# A notebook on the F36 site: nanobody substitutions against a dehydratase

The most distinctive residue of this site is a phenylalanine in a His-Phe-Pro-Gly stretch, carried on a loop with greasy neighbours. It belongs to the target, a 3-hydroxyacyl-[acyl-carrier-protein] dehydratase from Dyadobacter, an enzyme of fatty acid synthesis. The binder is a nanobody. Every structure and every binding outcome below is a computed estimate; none has been measured.

Target sequence: MFLNSLYTVRSIDQEEGVIMAEIRLDASHPIYRGHFPGMPVTPGVIQLEIVKEIMQQHLGRKLRLKNMRTCKFLQILNPEETPVVNIGIKFTDGEFLEVMSSGSFKETVYFKAQSSYA

Starting nanobody: QVQLVESGGGLVQAGGSLRLSCAASESISSSYAVGWFRQAPGPEREFVATIFLEYGLTYYRNSVKGRFTISRDNAKNTVYLQMNNMKPEDTAVYYCAAVVLRGGNLYNKTTYWGQGTQVTVSS

Structure prediction before any mutation:
Amino acid sequence: MFLNSLYTVRSIDQEEGVIMAEIRLDASHPIYRGHFPGMPVTPGVIQLEIVKEIMQQHLGRKLRLKNMRTCKFLQILNPEETPVVNIGIKFTDGEFLEVMSSGSFKETVYFKAQSSYA
Amino acid sequence: QVQLVESGGGLVQAGGSLRLSCAASESISSSYAVGWFRQAPGPEREFVATIFLEYGLTYYRNSVKGRFTISRDNAKNTVYLQMNNMKPEDTAVYYCAAVVLRGGNLYNKTTYWGQGTQVTVSS
């Protein structure tokens, strides 16, 4: 569980099938120890876990990843350079929860993923 | 313990090219990240390039972007830095570095450094 440890949710907005969350990363979190000097990097698996945690909290459901259809990490997410990240989630609830997710700040996209959850 | 040995440094004319190699004592395919740093005369090592091995994401210092390319050969346990269109300000000792996860644990990372190789770009 990284919520309120690695990151906090500063705001969250939702519409039908869309969640937009603004989060703040804690650059002092132990996960950042042992990286290259001056280059703390948020691991890709953690960026994906943040998406799942936000969905679980907001939807009031426990989620289990069924399939990672696509996943692209486009830029290094350094919490010292970019402590605030916008998490965009578009989802459709059917046999499985189908999700398109991204993390960005201003014009920079850090990751995009397409996944399904049970 | 990972040992890293750089080679391929030397003297090159401005506008020329040079390829650095970094041989690792253990498989680099299990490393979290590998990269190159450099130190010109002065106190600080500066970042040059890195590759995050699990995702293949590369990242470069802005001043070398488009001129330098980091790559790897997992079969040879070797990381390369191809340096093209070299400039006098690229003159430095270049260090290879690797971040290794101990026991696959994201909370337990160690950075290993090579001993460095001198690169000198003459005008």

Numbering runs sequentially along each chain. The phenylalanine is target F36. In the starting model, binder A33, F37, A97, V99 and T111 gather around it. CDR2 residues F52, Y55, L57 and Y59 cover target M39, V41 and the F73–I76 stretch, while CDR3 residues L106, Y107 and K109 reach target H29–H35, P43 and I46. This design serves as the reference.

## Y32F + A97G

From what the model says, Y32F (CDR1) plus A97G (CDR3) likely enhances binding, and the pair becomes the new reference. Y32 lies against target H35 and P43; F32 keeps both and adds V41. A97 touches F36, a contact that G97 nearly gives up. Nearby, binder Y55 gains a hydrogen bond to the backbone of T42. A ring without a hydroxyl probably suits this greasy patch, though the pair doesn't isolate it.

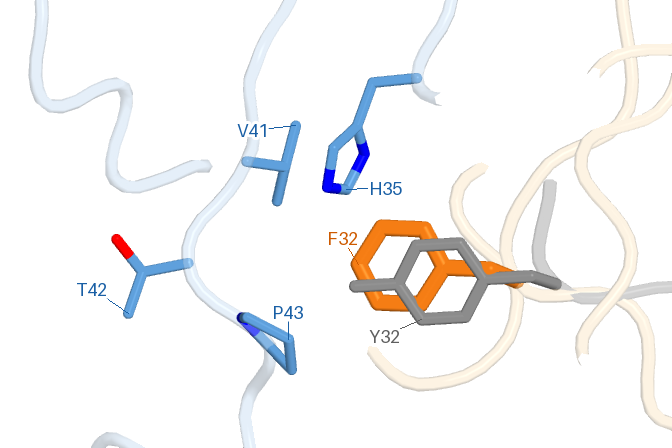
Close-up of Y32F, old side chain gray and new one orange, with target H35, V41, T42 and P43 in blue. Here and below, any dashes link polar atoms that lie close in one sampled model; the text goes by what most predictions agree on, which may be fewer bonds.

## L57Y + K109G

The L57Y + K109G variant is predicted to show far weaker binding than the reference, which stays. In CDR2, L57 rests on target L74 and Q75. In CDR3, K109 hydrogen-bonds to the backbone of I31 and lies along G34 and H35. The model finds no dependable placement for the variant, so there are no new contacts to read. Glycine removes the whole charged side chain, a likely part of the loss.

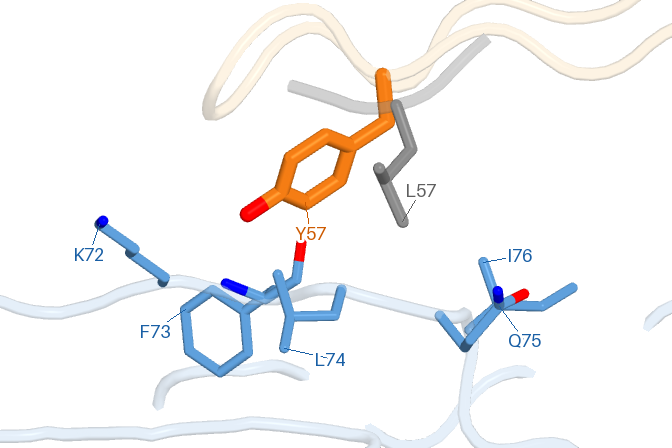
Close-up of L57Y, laid onto the earlier design's pose, with target K72, F73, L74, Q75 and I76.

## A33Y + L106H

The A33Y + L106H substitution is predicted to reduce affinity for the target, and the reference stays. Y33 (CDR1) gains much: beyond A33's contact with F36, it meets H35 and V41 and hydrogen-bonds to H35 and to the backbone of F36 and M39. H106 (CDR3) keeps I31 and P43 but loses I46. Meanwhile binder E54 loses its hydrogen bonds to the backbone of G44 and V45. The new contacts apparently don't repay the lost ones.

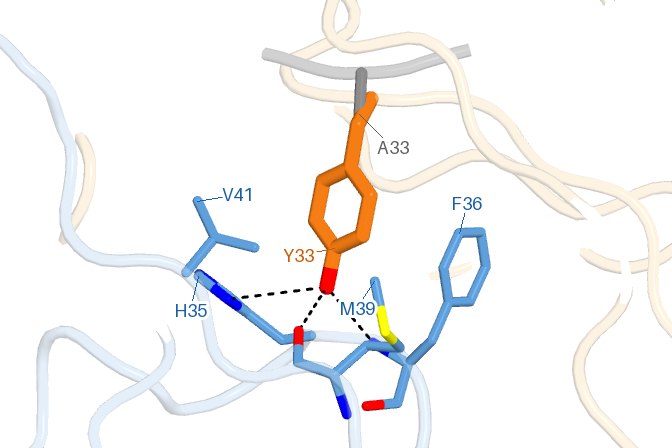
Close-up of A33Y with target H35, F36, M39 and V41.

## G35L + L57I

When G35L and L57I are introduced into the reference, binding to the target is predicted to decline sharply; the reference stays. G35 (CDR1) only grazes F36, and L57 covers L74 and Q75. The variant has no reliable pose. Isoleucine is about as large and greasy as leucine, so the added bulk at position 35 is the likelier suspect, but the pair leaves this open.

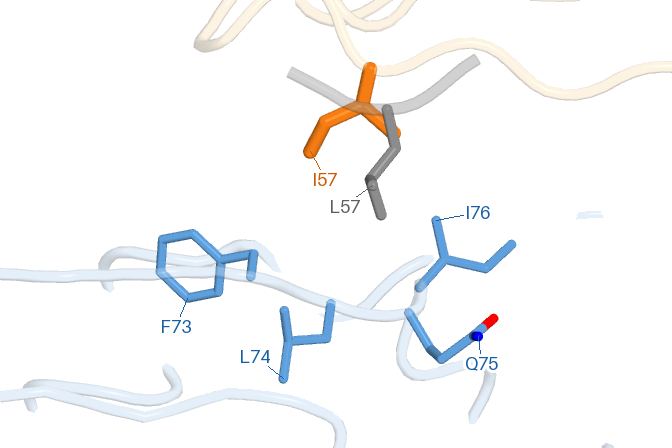
Close-up of L57I, laid onto the earlier design's pose, with target F73, L74, Q75 and I76.

## F52K + G97A

From what the model says, F52K plus G97A likely diminishes binding by a wide margin, and the reference stays. F52 (CDR2) sits among target M39, V41 and I76; G97 (CDR3) lies at the edge of F36. The variant's pose is unresolved. Alanine at 97 was already present in the starting design, so suspicion falls on K52, whose charge would be poorly matched to three greasy neighbours.

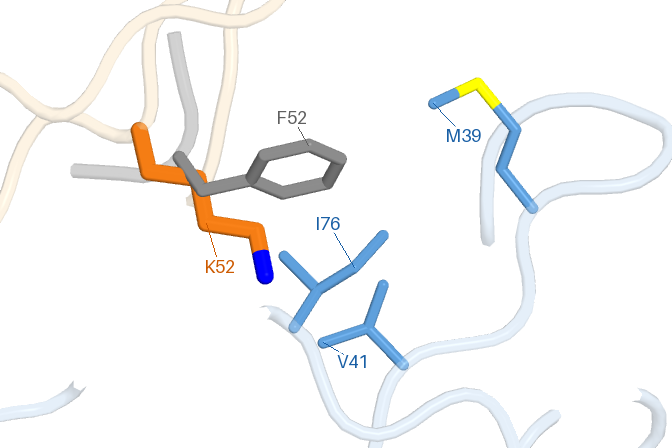
Close-up of F52K, laid onto the earlier design's pose, with target M39, V41 and I76.

## Y55A + Y59F

The Y55A + Y59F variant is predicted to show much weaker binding than the reference, which is kept. Y55 (CDR2) touches V41, G44, F73, Q75 and I76, and hydrogen-bonds to Q47 and to the backbone of T42. Y59, also CDR2, contacts I76 and hydrogen-bonds to Q75 and the I76 backbone. No trustworthy pose emerges for the variant. Alanine is probably too small to replace Y55's broad cover, while F59 lacks the hydroxyl.

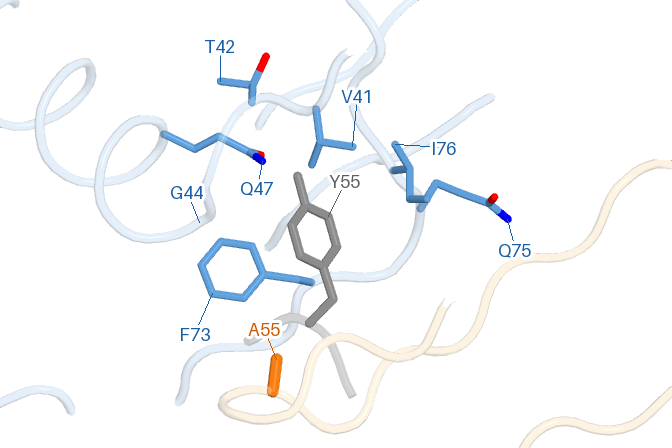
Close-up of Y55A with target V41, T42, G44, Q47, F73, Q75 and I76.

## E54D + K109Y

The E54D + K109Y substitution is predicted to reduce affinity for the target greatly; the reference stays. E54 (CDR2) hydrogen-bonds to the backbone of G44 and V45, whereas D54 holds no lasting contact. K109 gives up I31, G34 and H35, and Y109 meets P43 instead. Binder L106 leaves P43 and I46 for F2 and E49. Aspartate keeps the charge but is shorter, which may explain its lost reach.

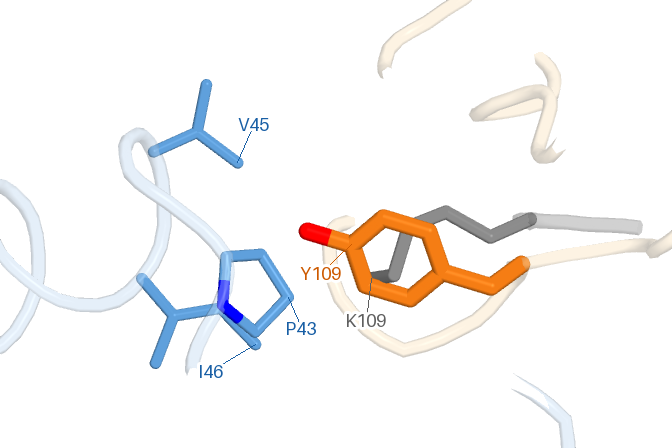
Close-up of K109Y, the old binder laid onto the new pose, with target P43, V45 and I46.

## Y55L + T111I

When Y55L and T111I are introduced into the reference, binding to the target is predicted to improve greatly, and the pair is carried forward as the new reference. L55 keeps only F73 and I76, giving up Y55's hydrogen bonds. I111 (CDR3) loses T111's hydrogen bonds to the backbone of G34 and H35 but still covers G34, H35 and F36. Binder L57 gains F73 and I76. Greasier side chains plausibly suit these surfaces, yet the contact changes alone don't account for so large a gain.

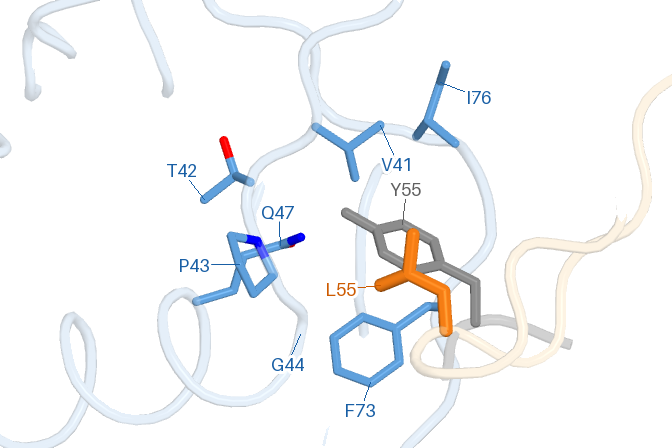
Close-up of Y55L with target V41, T42, P43, G44, Q47, F73 and I76.

## Y59F + L106A

From what the model says, Y59F plus L106A likely diminishes binding by a large margin, and the reference stays. F59 keeps I76 and gains M39, but loses the hydrogen bonds to Q75 and the I76 backbone. L106 covers I31, P43 and I46; A106 scarcely reaches I31. Alanine probably leaves that greasy patch uncovered, though the share owed to F59 is unknown.

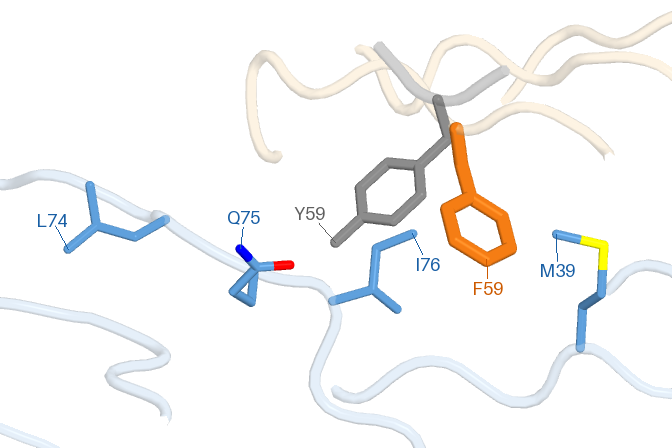
Close-up of Y59F with target M39, L74, Q75 and I76.

## S31F + F52Y

The S31F + F52Y variant is predicted to show stronger binding than the reference, and it becomes the new one. Position 31 (CDR1) has no steady target contact before or after. Y52 keeps V41 and I76 but loses M39, which binder F37 and Y59 now meet. Y59 loses its hydrogen bond to Q75, and A33 its contact with F36. These mixed changes don't explain the gain.

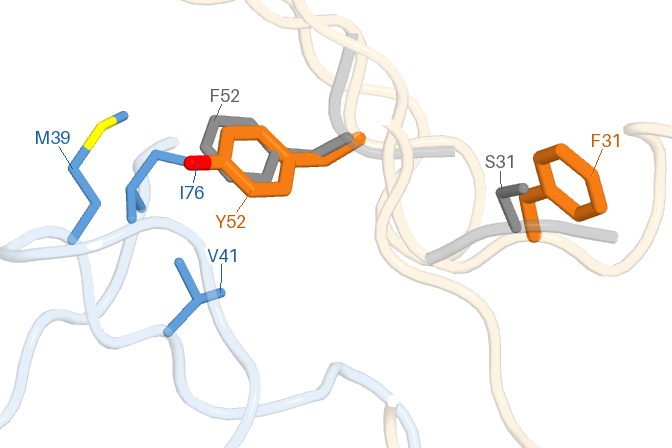
Close-up of S31F and F52Y with target M39, V41 and I76.

## T50N + K109F

The T50N + K109F substitution is predicted to reduce affinity for the target severely, and the reference stays. T50 (CDR2) lies against F36. K109 now hydrogen-bonds to the backbone of both I31 and R33, beside G34 and H35. The variant yields no settled pose. Phenylalanine cannot supply lysine's charge or hydrogen bonds, a probable contributor.

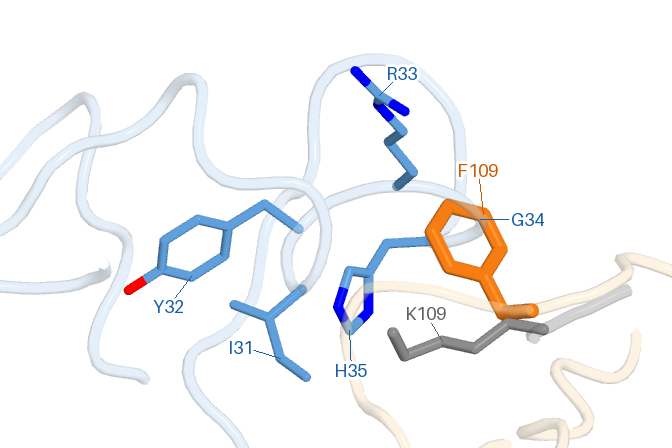
Close-up of K109F, laid onto the earlier design's pose, with target I31, Y32, R33, G34 and H35.

## L55F + K109L

When L55F and K109L are introduced into the reference, binding to the target is predicted to fall steeply; the reference stays. F55 keeps L55's contact with F73. L109 still covers G34 and H35, but the hydrogen bonds to I31 and R33 are gone. Binder E54 also leaves P43, and L57 leaves F73. The greasy part of K109's contact survives, so its polar part probably matters.

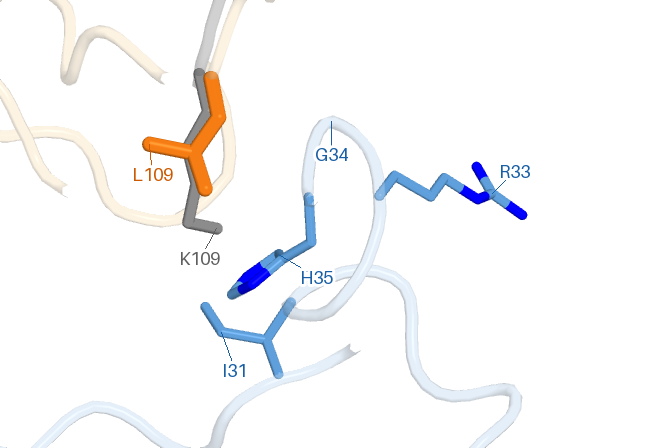
Close-up of K109L with target I31, R33, G34 and H35.

## L106I + Y107F

From what the model says, L106I plus Y107F likely has no effect on binding, and the reference stays. I106 keeps I31 and P43 but loses I46. F107 (CDR3) keeps H29 and I31, trading P30 for F2. Both substitutions preserve greasy character and approximate size, which fits the level result.

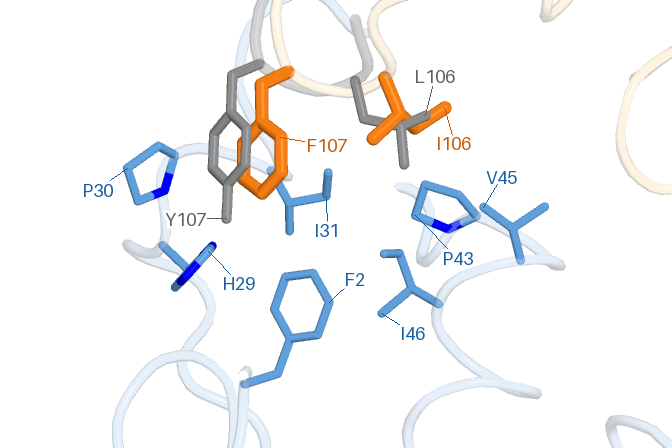
Close-up of L106I and Y107F with target F2, H29, P30, I31, P43, V45 and I46.

## F32L + I111W

The F32L + I111W variant is predicted to show far weaker binding than the reference, which remains in place. F32 covers H35, V41 and P43; I111 sits on G34 and F36. No pose can be relied on for the variant. Tryptophan is much larger than isoleucine and may not fit, but the loss of F32's ring could equally contribute.

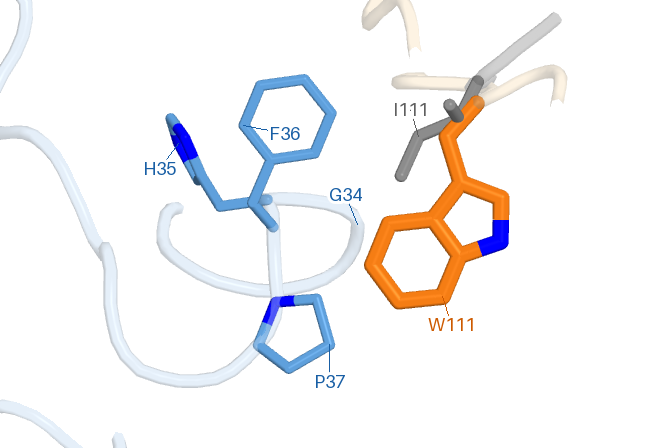
Close-up of I111W with target G34, H35, F36 and P37.

## V34W + L55M

The V34W + L55M substitution is predicted to be neutral with respect to affinity for the target, and the reference stays. V34 (CDR1) only brushes F36, and W34 has no steady contact. M55 keeps F73 and adds G44. Binder A33 gains F36 while E54 loses P43. Methionine, like leucine, is greasy and flexible, consistent with the even result.

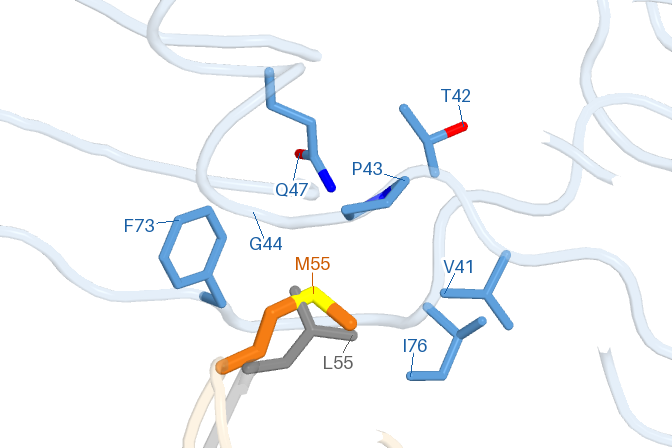
Close-up of L55M with target V41, T42, P43, G44, Q47, F73 and I76.

## A98R + Y107F

When A98R and Y107F are introduced into the reference, binding to the target is predicted to drop heavily; the reference stays. A98 (CDR3) lies at the fringe of F36, and Y107 covers H29, P30 and I31. The variant's pose is unresolved. Y107F also belongs to the level L106I pair, so the large, charged R98 is the likelier cause.

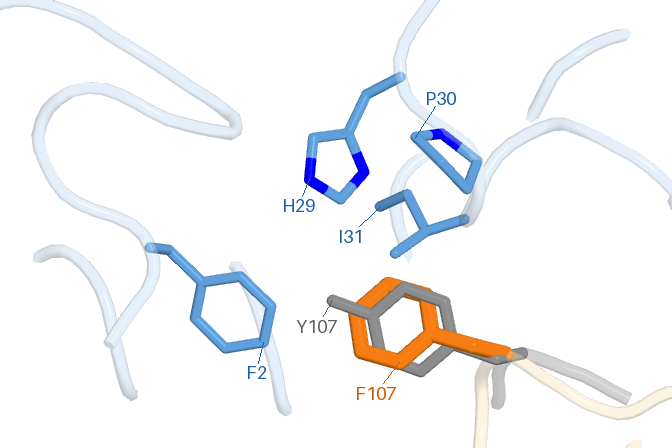
Close-up of Y107F with target F2, H29, P30 and I31.

## T50M + G97I

From what the model says, T50M plus G97I likely diminishes binding by a wide margin, and the reference stays. T50 rests on F36, with G97 just at its edge. No dependable pose is found. Both replacements are larger, so crowding around F36 is a reasonable inference, without saying which one matters more.

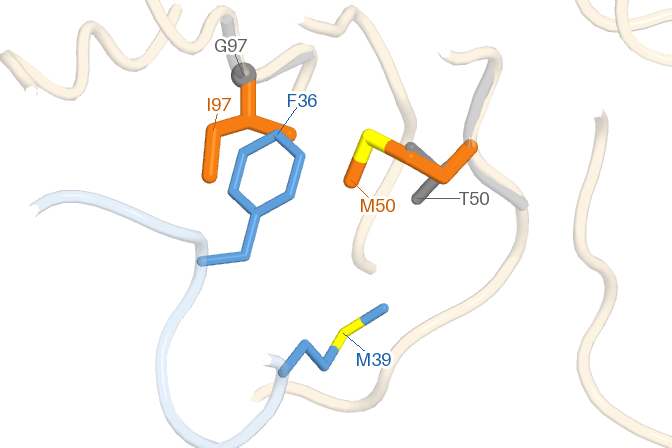
Close-up of T50M and G97I, laid onto the earlier design's pose, with target F36 and M39.

## F32Y + Y52F

The F32Y + Y52F variant is predicted to show weaker binding than the reference, which stays. Y32 loses H35 and only skims V41 and P43. F52 keeps V41 and I76 and regains M39. Binder V99 also loses H35. The restored hydroxyl at 32 may sit poorly in its greasy surroundings, echoing the earlier Y32F pair.

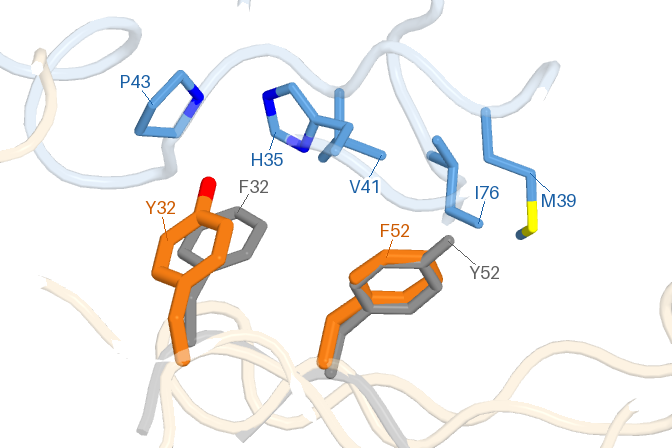
Close-up of F32Y and Y52F with target H35, M39, V41, P43 and I76.

## The overall best design

The S31F + F52Y design is the overall best, carrying Y32F, A97G, Y55L and T111I from earlier references. It is predicted to bind far better than the start.

Final nanobody: QVQLVESGGGLVQAGGSLRLSCAASESISSFFAVGWFRQAPGPEREFVATIYLELGLTYYRNSVKGRFTISRDNAKNTVYLQMNNMKPEDTAVYYCGAVVLRGGNLYNKTIYWGQGTQVTVSS

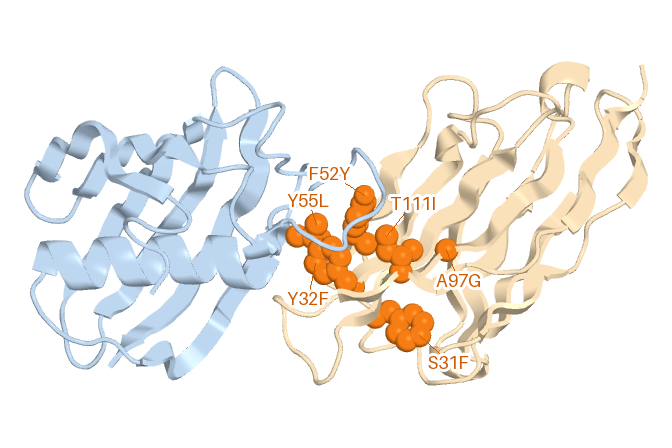
The whole final complex, target pale blue and binder pale orange, with side chains that differ from the start as orange spheres.

## What this target wants from a binder

The predictions favor a mostly greasy surface fastened by a few polar contacts. Around target H35, V41 and P43, they favor phenylalanine at binder 32; the pairs containing tyrosine or leucine there fare worse. Against F73, leucine or methionine at 55 looks suitable, while the pairs with alanine or phenylalanine do poorly. Position 52 accepts phenylalanine or tyrosine beside V41 and I76, but lysine is best avoided. At 106, leucine or isoleucine suits I31 and P43; histidine and alanine come with losses.

K109 looks like the key polar anchor, through the backbone of I31 and R33. Glycine, tyrosine, phenylalanine and leucine there all accompany large predicted losses, though always with a second substitution. E54, reaching the backbone of G44 and V45, and Y59 also seem worth keeping, on thinner evidence.

Near F36, the predictions favor small residues at 35, 97 and 98, threonine at 50, and isoleucine rather than tryptophan at 111. Because every design pairs two substitutions, these remain leanings, and contact counts alone are a poor guide: the A33Y pair gains several contacts yet is predicted to bind less well.